Client: What surface of the target does the binder cover?

Consultant: A mostly helical face of a MarR family transcriptional regulator from Sphaerisporangium, with nonpolar side chains flanked by charged ones. The structures and binding outcomes discussed here are all computed, not measured.

Client: The target sequence is MTGPPPLPHAVLRLIEIQVAMLERRYPGWEITRLMTREGVPGGWLARRRTAVTHSQRVAGVLRDLVRDDAVDLVVALEVQGEIERAMGCVPRQAGRGDGP

The starting minibinder is ESEDELIEEVVSFISKELKSAKSSSDIKRLIFLAIDLLAIFAGLAKDKVDLRKKGKSISEIAESMLKKFRKSKRKSIREAAKILSKRLKELQ

This is the structural model for those sequences.
């Protein structure tokens, strides 16, 4: 058995568990663990599976979220959910079909 | 259902890896990754971010999160928190 690599099997398994759970909780997002060339975790990427419209971007909807750790990513994903829910309540009073 | 299985898998491998870990930095890395995962499972991700925003140190954040995990309604999270707390104190 060789000495520990930069990412031991235990760390890789934790990452697999984190990705699986995040994708289950946030199915509209692709979740990726970013790795440096040195094999060190370099962050997390969440990318929406669908395009973001101009009005969504104005409201603060983002296509990509990049964070240093999974906890920060989850908070960002929850904020995105709140923005989307608020847009669902944003009135059609502006004459547009499906908000903003 | 499968979330409880994931939590139990985390607890099992944490216990195993912490017993066999050879360096303080590897042990700390595993503990901090496990704390992040437990924060997500416990629905306390925002609590962790808020502590960082208050300028708490990494050690202070870890201790506060472990205390919160000890109060989790999920036995698997409470048990993991005990293991991580004990190991983290041994590194002090």
């Amino acid at each position: 058995m060789t000495g520990p690599p930069p990412l031991p099997h235990a760390v890789l398994r934790l990452i697999e568990i984190q990705v699986a759970m995040l994708e289950r909780r946030y199915p509209g997002w692709e979740i990726t663990r970013l790795m440096t060339r040195e094999g060190v975790p370099g962050g997390w990427l969440a990318r929406r599976r669908t395009a973001v419209t101009h009005s969504q971007r104005v409201a603060g909807v983002l296509r990509d979220l990049v964070r240093d750790d999974a906890v920060d990513l989850v908070v960002a994903l929850e904020v995105q959910g709140e923005i989307e829910r608020a847009m669902g309540c944003v009135p059609r009073q502006a004459g547009r079909g499906d908000g903003p | 259902e499968s979330e409880d299985e994931l939590i139990e898998e985390v607890v099992s491998f944490i216990s195993k890896e912490l017993k066999s870990a050879k360096s303080s930095s590897d042990i700390k890395r595993l503990i901090f990754l496990a704390i992040d995962l437990l924060a997500i499972f416990a629905g306390l991700a925002k609590d962790k971010v808020d502590l960082r925003k208050k300028g708490k140190s990494i050690s202070e954040i870890a201790e506060s999160m472990l205390k919160k995990f000890r109060k989790s309604k999920r036995k698997s999270i409470r048990e993991a928190a005990k293991i991580l707390s004990k190991r983290l104190k041994e590194l002090q």

How do they meet?

Consultant: The binder's first helix lies along the target's Ala10, Arg13, Leu14, Ile17 and Met21. Its second spans the target's Leu14 to Arg25 and reaches Ala70, Val71 and Val74. Its third meets the target's Val71, Asp72, Val74 and Val75. Each variant alters the binder, building on and compared with the best design so far.

Client: Is the variant with glutamate 17 to arginine, alanine 39 to methionine and isoleucine 40 to leucine a weaker or stronger partner?

Consultant: Much weaker, the model predicts, and it cannot place the binder reliably. Originally, Glu17 touches the target's Ala10, Ala39 has no stable contact, and Ile40 nestles among the target's Met21, Ala70, Val71 and Val74. Leucine branches differently and may fit there poorly, but any of the three could be responsible.

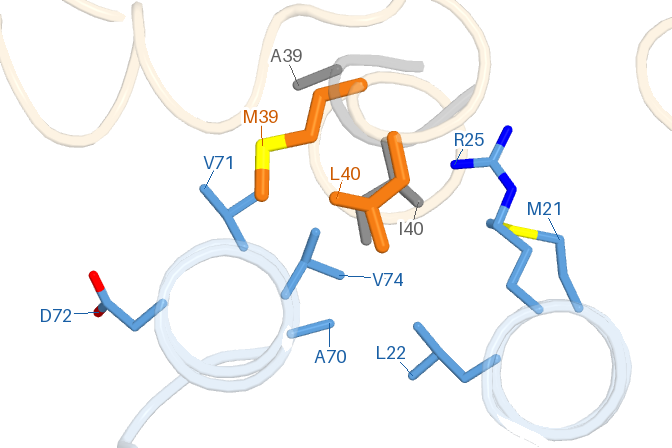
Isoleucine 40 to leucine and alanine 39 to methionine, overlaid on the earlier pose near target Met21 and Val71, with old side chains gray, new ones orange and target residues blue. The close-ups each come from a single predicted structure, whose polar contacts are dashed; the text counts only contacts that most of the models share.

Client: So if I introduce arginine 29 to methionine, aspartate 36 to methionine and isoleucine 40 to valine, does binding go down?

Consultant: Yes, predicted binding drops sharply, again without a trustworthy pose. All three sit on helix 2, where Arg29 grazes the target's Pro8 and Val11 and Asp36 rests against its Val71. Valine, a carbon smaller, might underfill Ile40's spot.

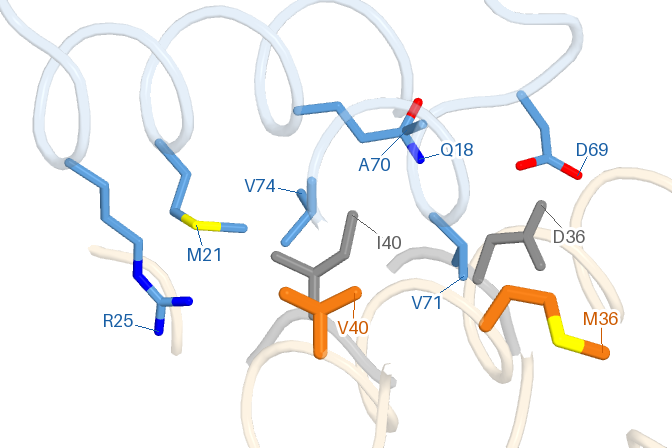
Isoleucine 40 to valine and aspartate 36 to methionine, overlaid on the earlier pose near target Met21, Asp69 and Val71.

Client: Could phenylalanine 13 to isoleucine, alanine 39 to isoleucine and alanine 45 to glutamine give a tighter hold?

Consultant: Yes, a tighter predicted hold. On helix 1, Ile13 keeps phenylalanine's contacts with the target's Ala10 and Leu14 and adds Arg13. Ile39 now reaches the target's Val71, and Gln45 on helix 3 extends from its Val74 to Val75. The binder's Lys48 also gains a salt bridge to the target's Asp69. Fuller packing plausibly helps, and all three substitutions carry forward.

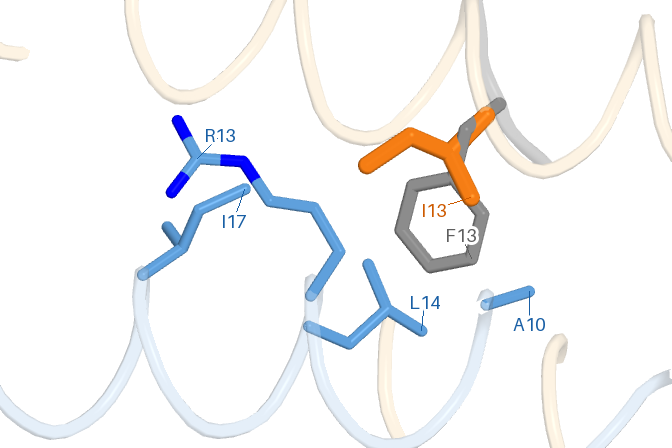
Phenylalanine 13 to isoleucine beside target Ala10, Arg13, Leu14 and Ile17.

Client: Say whether isoleucine 40 to tryptophan, phenylalanine 41 to alanine and glutamine 45 to glutamate hurt or help.

Consultant: They hurt badly in the prediction. Trp40 trades the target's Met21, Ala70 and Val71 for Gln18 and Leu22, suggesting that the ring cannot sit where isoleucine does. Ala41 gives up most of phenylalanine's contact with the target's Met21, and Glu45 shifts from its Val75 to Val71.

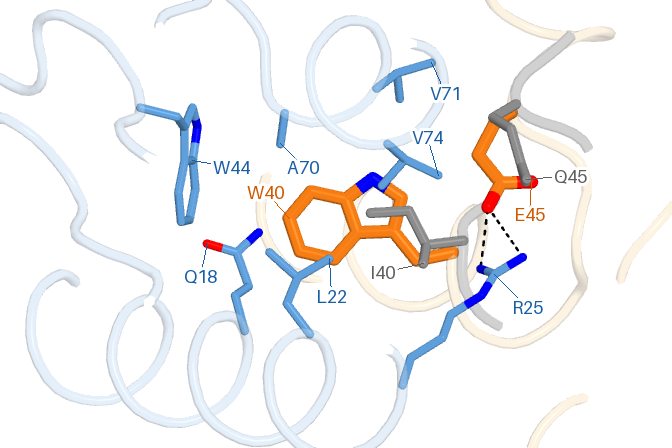
Isoleucine 40 to tryptophan and glutamine 45 to glutamate near target Gln18, Leu22, Val71 and Val74.

Client: Do glutamate 17 to arginine, aspartate 36 to asparagine and arginine 52 to lysine make a weaker or stronger partner?

Consultant: Far weaker, by prediction. Arg17 still touches the target's Ala10, and Asn36 replaces a like-charge encounter with its Asp69 with a hydrogen bond, which sounds favorable. However, Arg52 on helix 3 bridges the target's Asp69 and Asp72, while lysine reaches only Asp72. The binder's Leu30 also leaves the target's Ala10 and Val11. Those losses may outweigh the gain.

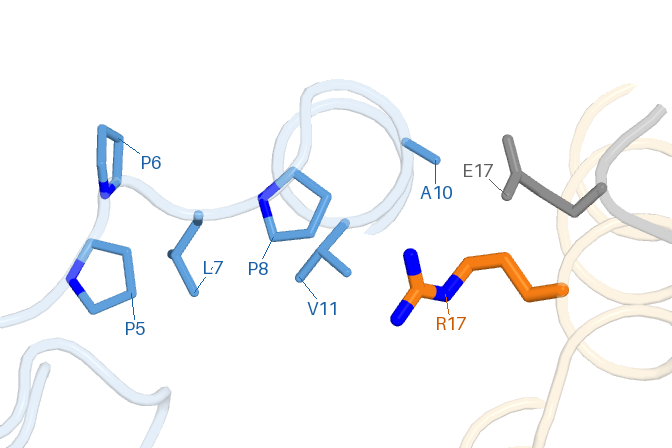
Glutamate 17 to arginine near target Pro8, Ala10 and Val11.

Client: If I introduce glutamate 3 to asparagine and isoleucine 40 to tyrosine, does binding go down?

Consultant: Yes, it is predicted to fall steeply, with no dependable pose. Asparagine lacks the charge that pairs Glu3, on helix 1, with the target's Arg25, and tyrosine may be too bulky for Ile40's niche.

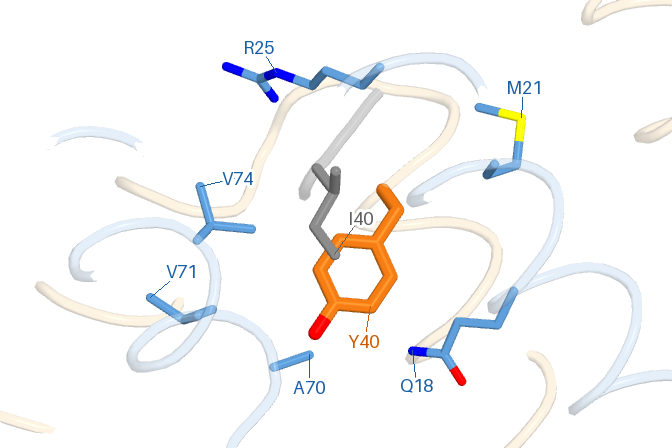
Isoleucine 40 to tyrosine near target Met21, Ala70, Val71 and Val74.

Client: Could leucine 33 to tyrosine, aspartate 36 to methionine and isoleucine 39 to tryptophan tighten the hold?

Consultant: No, the modelled hold is much looser. Leu33 lies against the target's Val11 and Leu14, whereas tyrosine only brushes its Arg33. Met36 stays on the target's Val71, but Trp39 moves from there to Val74. The binder's Ile40 loses the target's Ala70 and Val71, so the added bulk may unseat helix 2.

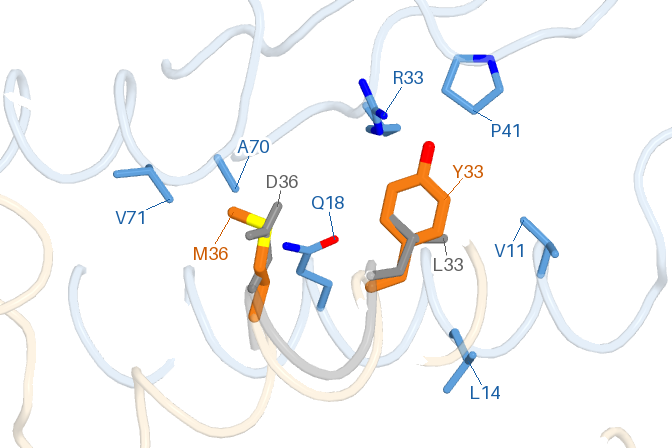
Aspartate 36 to methionine and leucine 33 to tyrosine near target Leu14, Arg33 and Val71.

Client: Say whether glutamate 1 to methionine, isoleucine 13 to lysine and isoleucine 27 to leucine hurt or help.

Consultant: They hurt predicted binding. Met1, at the binder's tip, loses a backbone hydrogen bond to the target's Arg24. Lys13 leaves the target's Ala10 and Leu14 and touches only Arg13, a probably unwelcome like charge. Leu27 loses a faint contact with the target's Leu7.

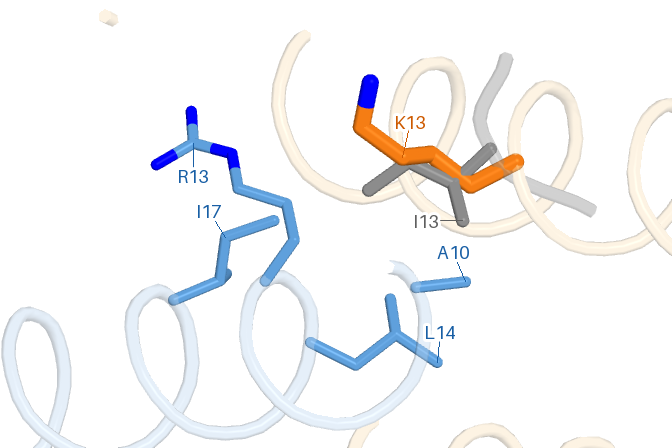
Isoleucine 13 to lysine beside target Ala10, Arg13 and Leu14.

Client: Is the variant with leucine 30 to tyrosine and arginine 52 to asparagine weaker or stronger?

Consultant: Much weaker, it appears from the model, which finds no convincing placement. Leu30 on helix 2 fits against the target's Leu7, Ala10, Val11 and Leu14, where tyrosine may crowd. Short, neutral asparagine cannot reproduce Arg52's salt bridges.

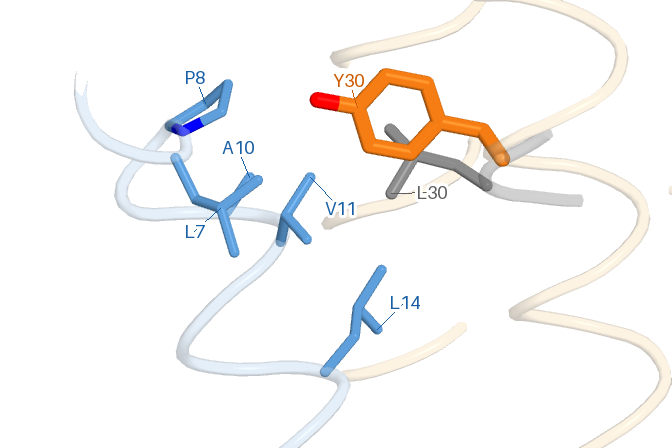
Leucine 30 to tyrosine near target Leu7, Ala10, Val11 and Leu14.

Client: With isoleucine 13 to asparagine, glutamate 17 to tyrosine and lysine 48 to phenylalanine, does binding go down?

Consultant: Yes, computed binding drops. Asn13 keeps isoleucine's neighbors and adds a hydrogen bond to the backbone of the target's Ala10, which Tyr17 also still touches. Phe48 stays against the target's Val71 but forfeits the Asp69 salt bridge. That loss, or polarity at position 13, could be the cost.

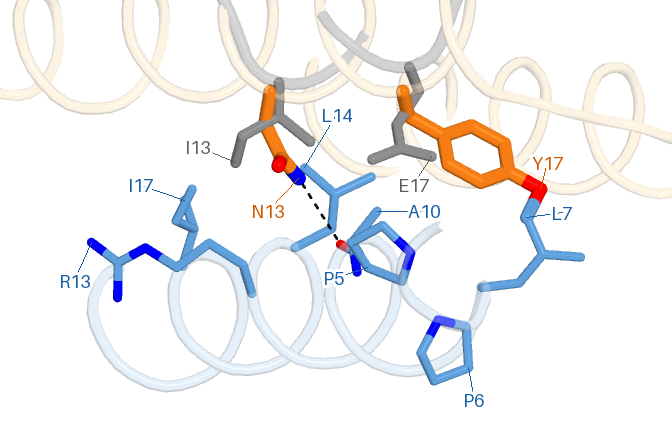
Isoleucine 13 to asparagine and glutamate 17 to tyrosine near target Ala10, Arg13 and Leu14.

Client: Could serine 2 to asparagine, isoleucine 40 to glutamine and phenylalanine 41 to tyrosine give a tighter hold?

Consultant: No, a looser one is predicted. Asn2 makes fuller contact with the target's Arg24, and Tyr41 stays on its Met21. Gln40 keeps the backbone hydrogen bond to the target's Arg25 but exchanges isoleucine's nonpolar cluster for Leu22 alone. A polar amide probably suits that cluster poorly.

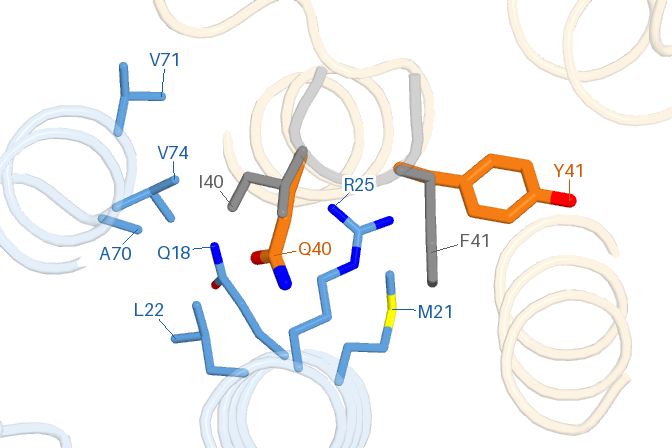
Isoleucine 40 to glutamine and phenylalanine 41 to tyrosine near target Met21, Leu22 and Arg25.

Client: Say whether glutamate 9 to histidine, isoleucine 40 to methionine and valine 49 to phenylalanine hurt or help.

Consultant: They hurt greatly in the model. His9 on helix 1 keeps the target's Ile17 but loses the salt bridge to its Arg13. Met40 gains the target's Gln18 and Leu22 while dropping Val71, so wider reach need not mean better fit. Phe49, like valine, only skims the target's Asp72 and Val75.

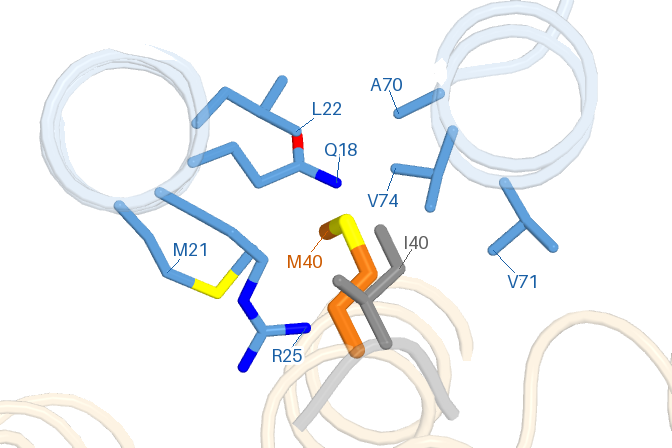
Isoleucine 40 to methionine among target Gln18, Met21, Leu22 and Val74.

Client: Do aspartate 26 to phenylalanine, leucine 30 to isoleucine and glutamine 45 to leucine make a weaker or stronger partner?

Consultant: Weaker, the prediction suggests. Phe26 on helix 2 moves from the target's Leu7 to Pro8 and Val11, and Leu45 adds its Val71. But Ile30 loses the target's Leu7 and Ala10, while the binder's Glu3 and Ile40 lose the target's Arg25 and Met21, respectively. The extra nonpolar surface apparently does not compensate.

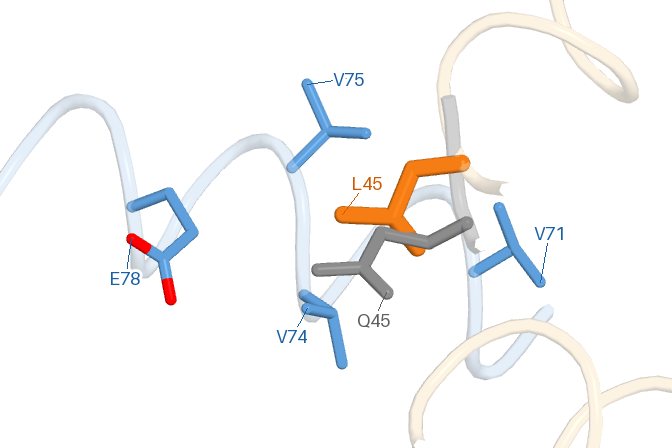
Glutamine 45 to leucine beside target Val71, Val74 and Val75.

Client: So if I introduce glutamate 1 to proline and leucine 33 to aspartate, does binding go down?

Consultant: No, predicted binding goes up. Pro1 preserves the backbone hydrogen bond to the target's Arg24. Asp33 exchanges packing against the target's Val11 and Leu14 for a salt bridge with its Arg33. That pairing may help, though the binder's Glu3 loses its own bridge and neither substitution is tested alone. Both carry forward.

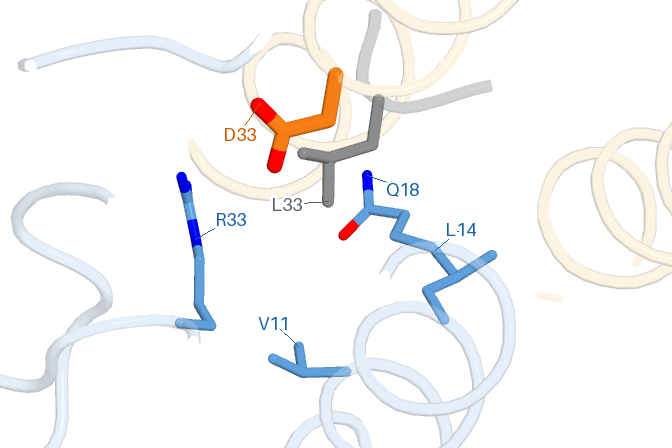
Leucine 33 to aspartate near target Val11, Leu14 and Arg33.

Client: Could glutamate 17 to tyrosine, leucine 37 to glutamine and arginine 52 to proline tighten the hold?

Consultant: No, the predicted hold is far looser. The binder shifts, with Tyr17 moving from the target's Ala10 to Pro8 and Val11. Gln37 on helix 2 hydrogen-bonds to the target's Gln18 but leaves its Met21. Pro52 touches the target's Val75, abandons both salt bridges and may distort helix 3.

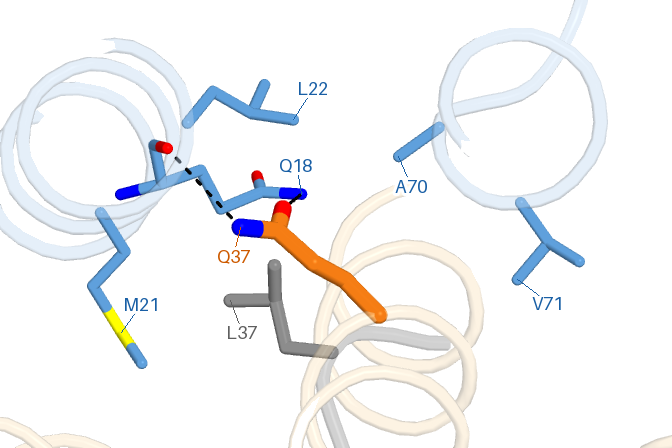
Leucine 37 to glutamine near target Gln18, Met21, Leu22 and Ala70.

Client: Say whether glutamate 3 to aspartate, leucine 6 to tyrosine and leucine 37 to valine hurt or help.

Consultant: They help, the model predicts. Asp3 turns a glancing contact with the target's Arg24 into a salt bridge. Tyr6 keeps the target's Ile17 and Met21 and adds Ala20 and Arg24, a stretch that seems to suit a broad ring. Val37 retains the target's Gln18 and Met21, and the binder's Ile40 regains Met21. All three carry forward.

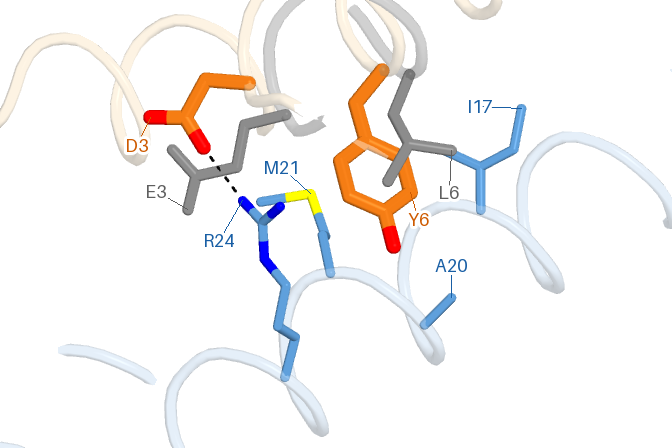
Leucine 6 to tyrosine and glutamate 3 to aspartate beside target Ile17, Ala20, Met21 and Arg24.

Client: Is the variant with valine 37 to leucine and glutamine 45 to proline weaker or stronger?

Consultant: Apparently neither, in the prediction, so neither substitution is kept. Leu37 meets the target's Gln18 and Met21 just as valine does. Pro45 has only faint contacts, and the binder's Ile40 loses the target's Met21 and Arg25. The contacts do not explain why this costs so little.

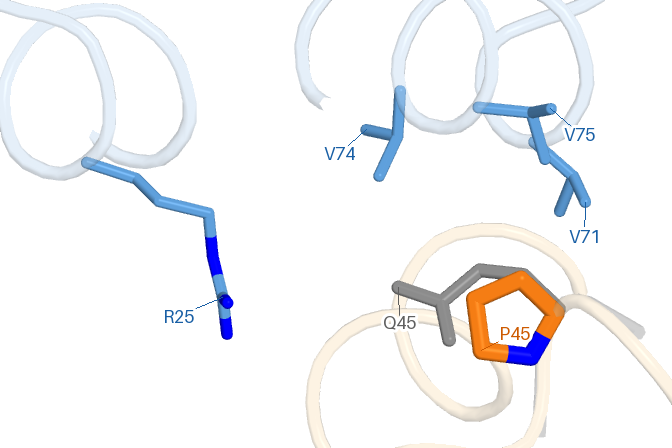
Glutamine 45 to proline near target Val71, Val74 and Val75.

Client: Which design is best overall?

Consultant: The one carrying Pro1, Asp3, Tyr6, Ile13, Asp33, Val37, Ile39 and Gln45. It has a confidently modelled interface and is predicted to bind far better than the start.

Its sequence is PSDDEYIEEVVSIISKELKSAKSSSDIKRLIFDAIDVLIIFAGLQKDKVDLRKKGKSISEIAESMLKKFRKSKRKSIREAAKILSKRLKELQ

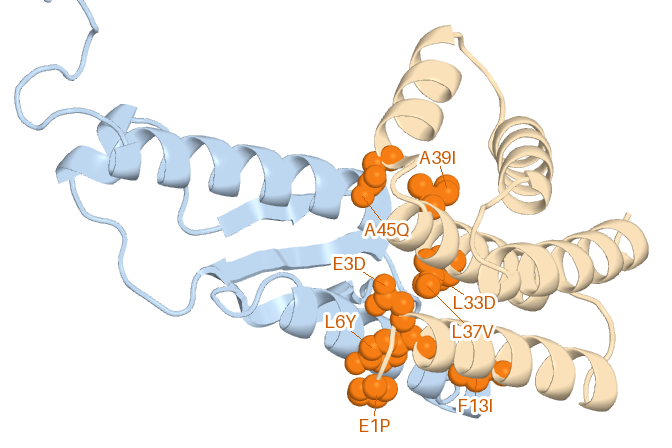
The final complex, with the target pale blue, the binder pale orange and side chains that differ from the start as orange spheres.

Client: What does this target want from a binder?

Consultant: The predictions favor a fitted nonpolar center edged with complementary charges, though grouped substitutions leave individual credit uncertain. At the center, the binder's Ile40 meets the target's Met21, Ala70, Val71 and Val74, and every variant replacing it fares worse. Around it they favor isoleucine at binder positions 13 and 39, leucine at 30, valine or leucine at 37, and aromatic rings at 6 and 41.

At the edges, they favor the binder's Asp3 and Glu9 opposite the target's Arg24 and Arg13, and its Lys48 and Arg52 facing the target's Asp69 and Asp72. The binder's Asp33 is less certain, since its salt bridge is not evident in the final model. The predictions argue against large rings at binder positions 30, 33, 39 and 40, polar residues at 13, 37 and 40, and giving up Arg52's paired salt bridges.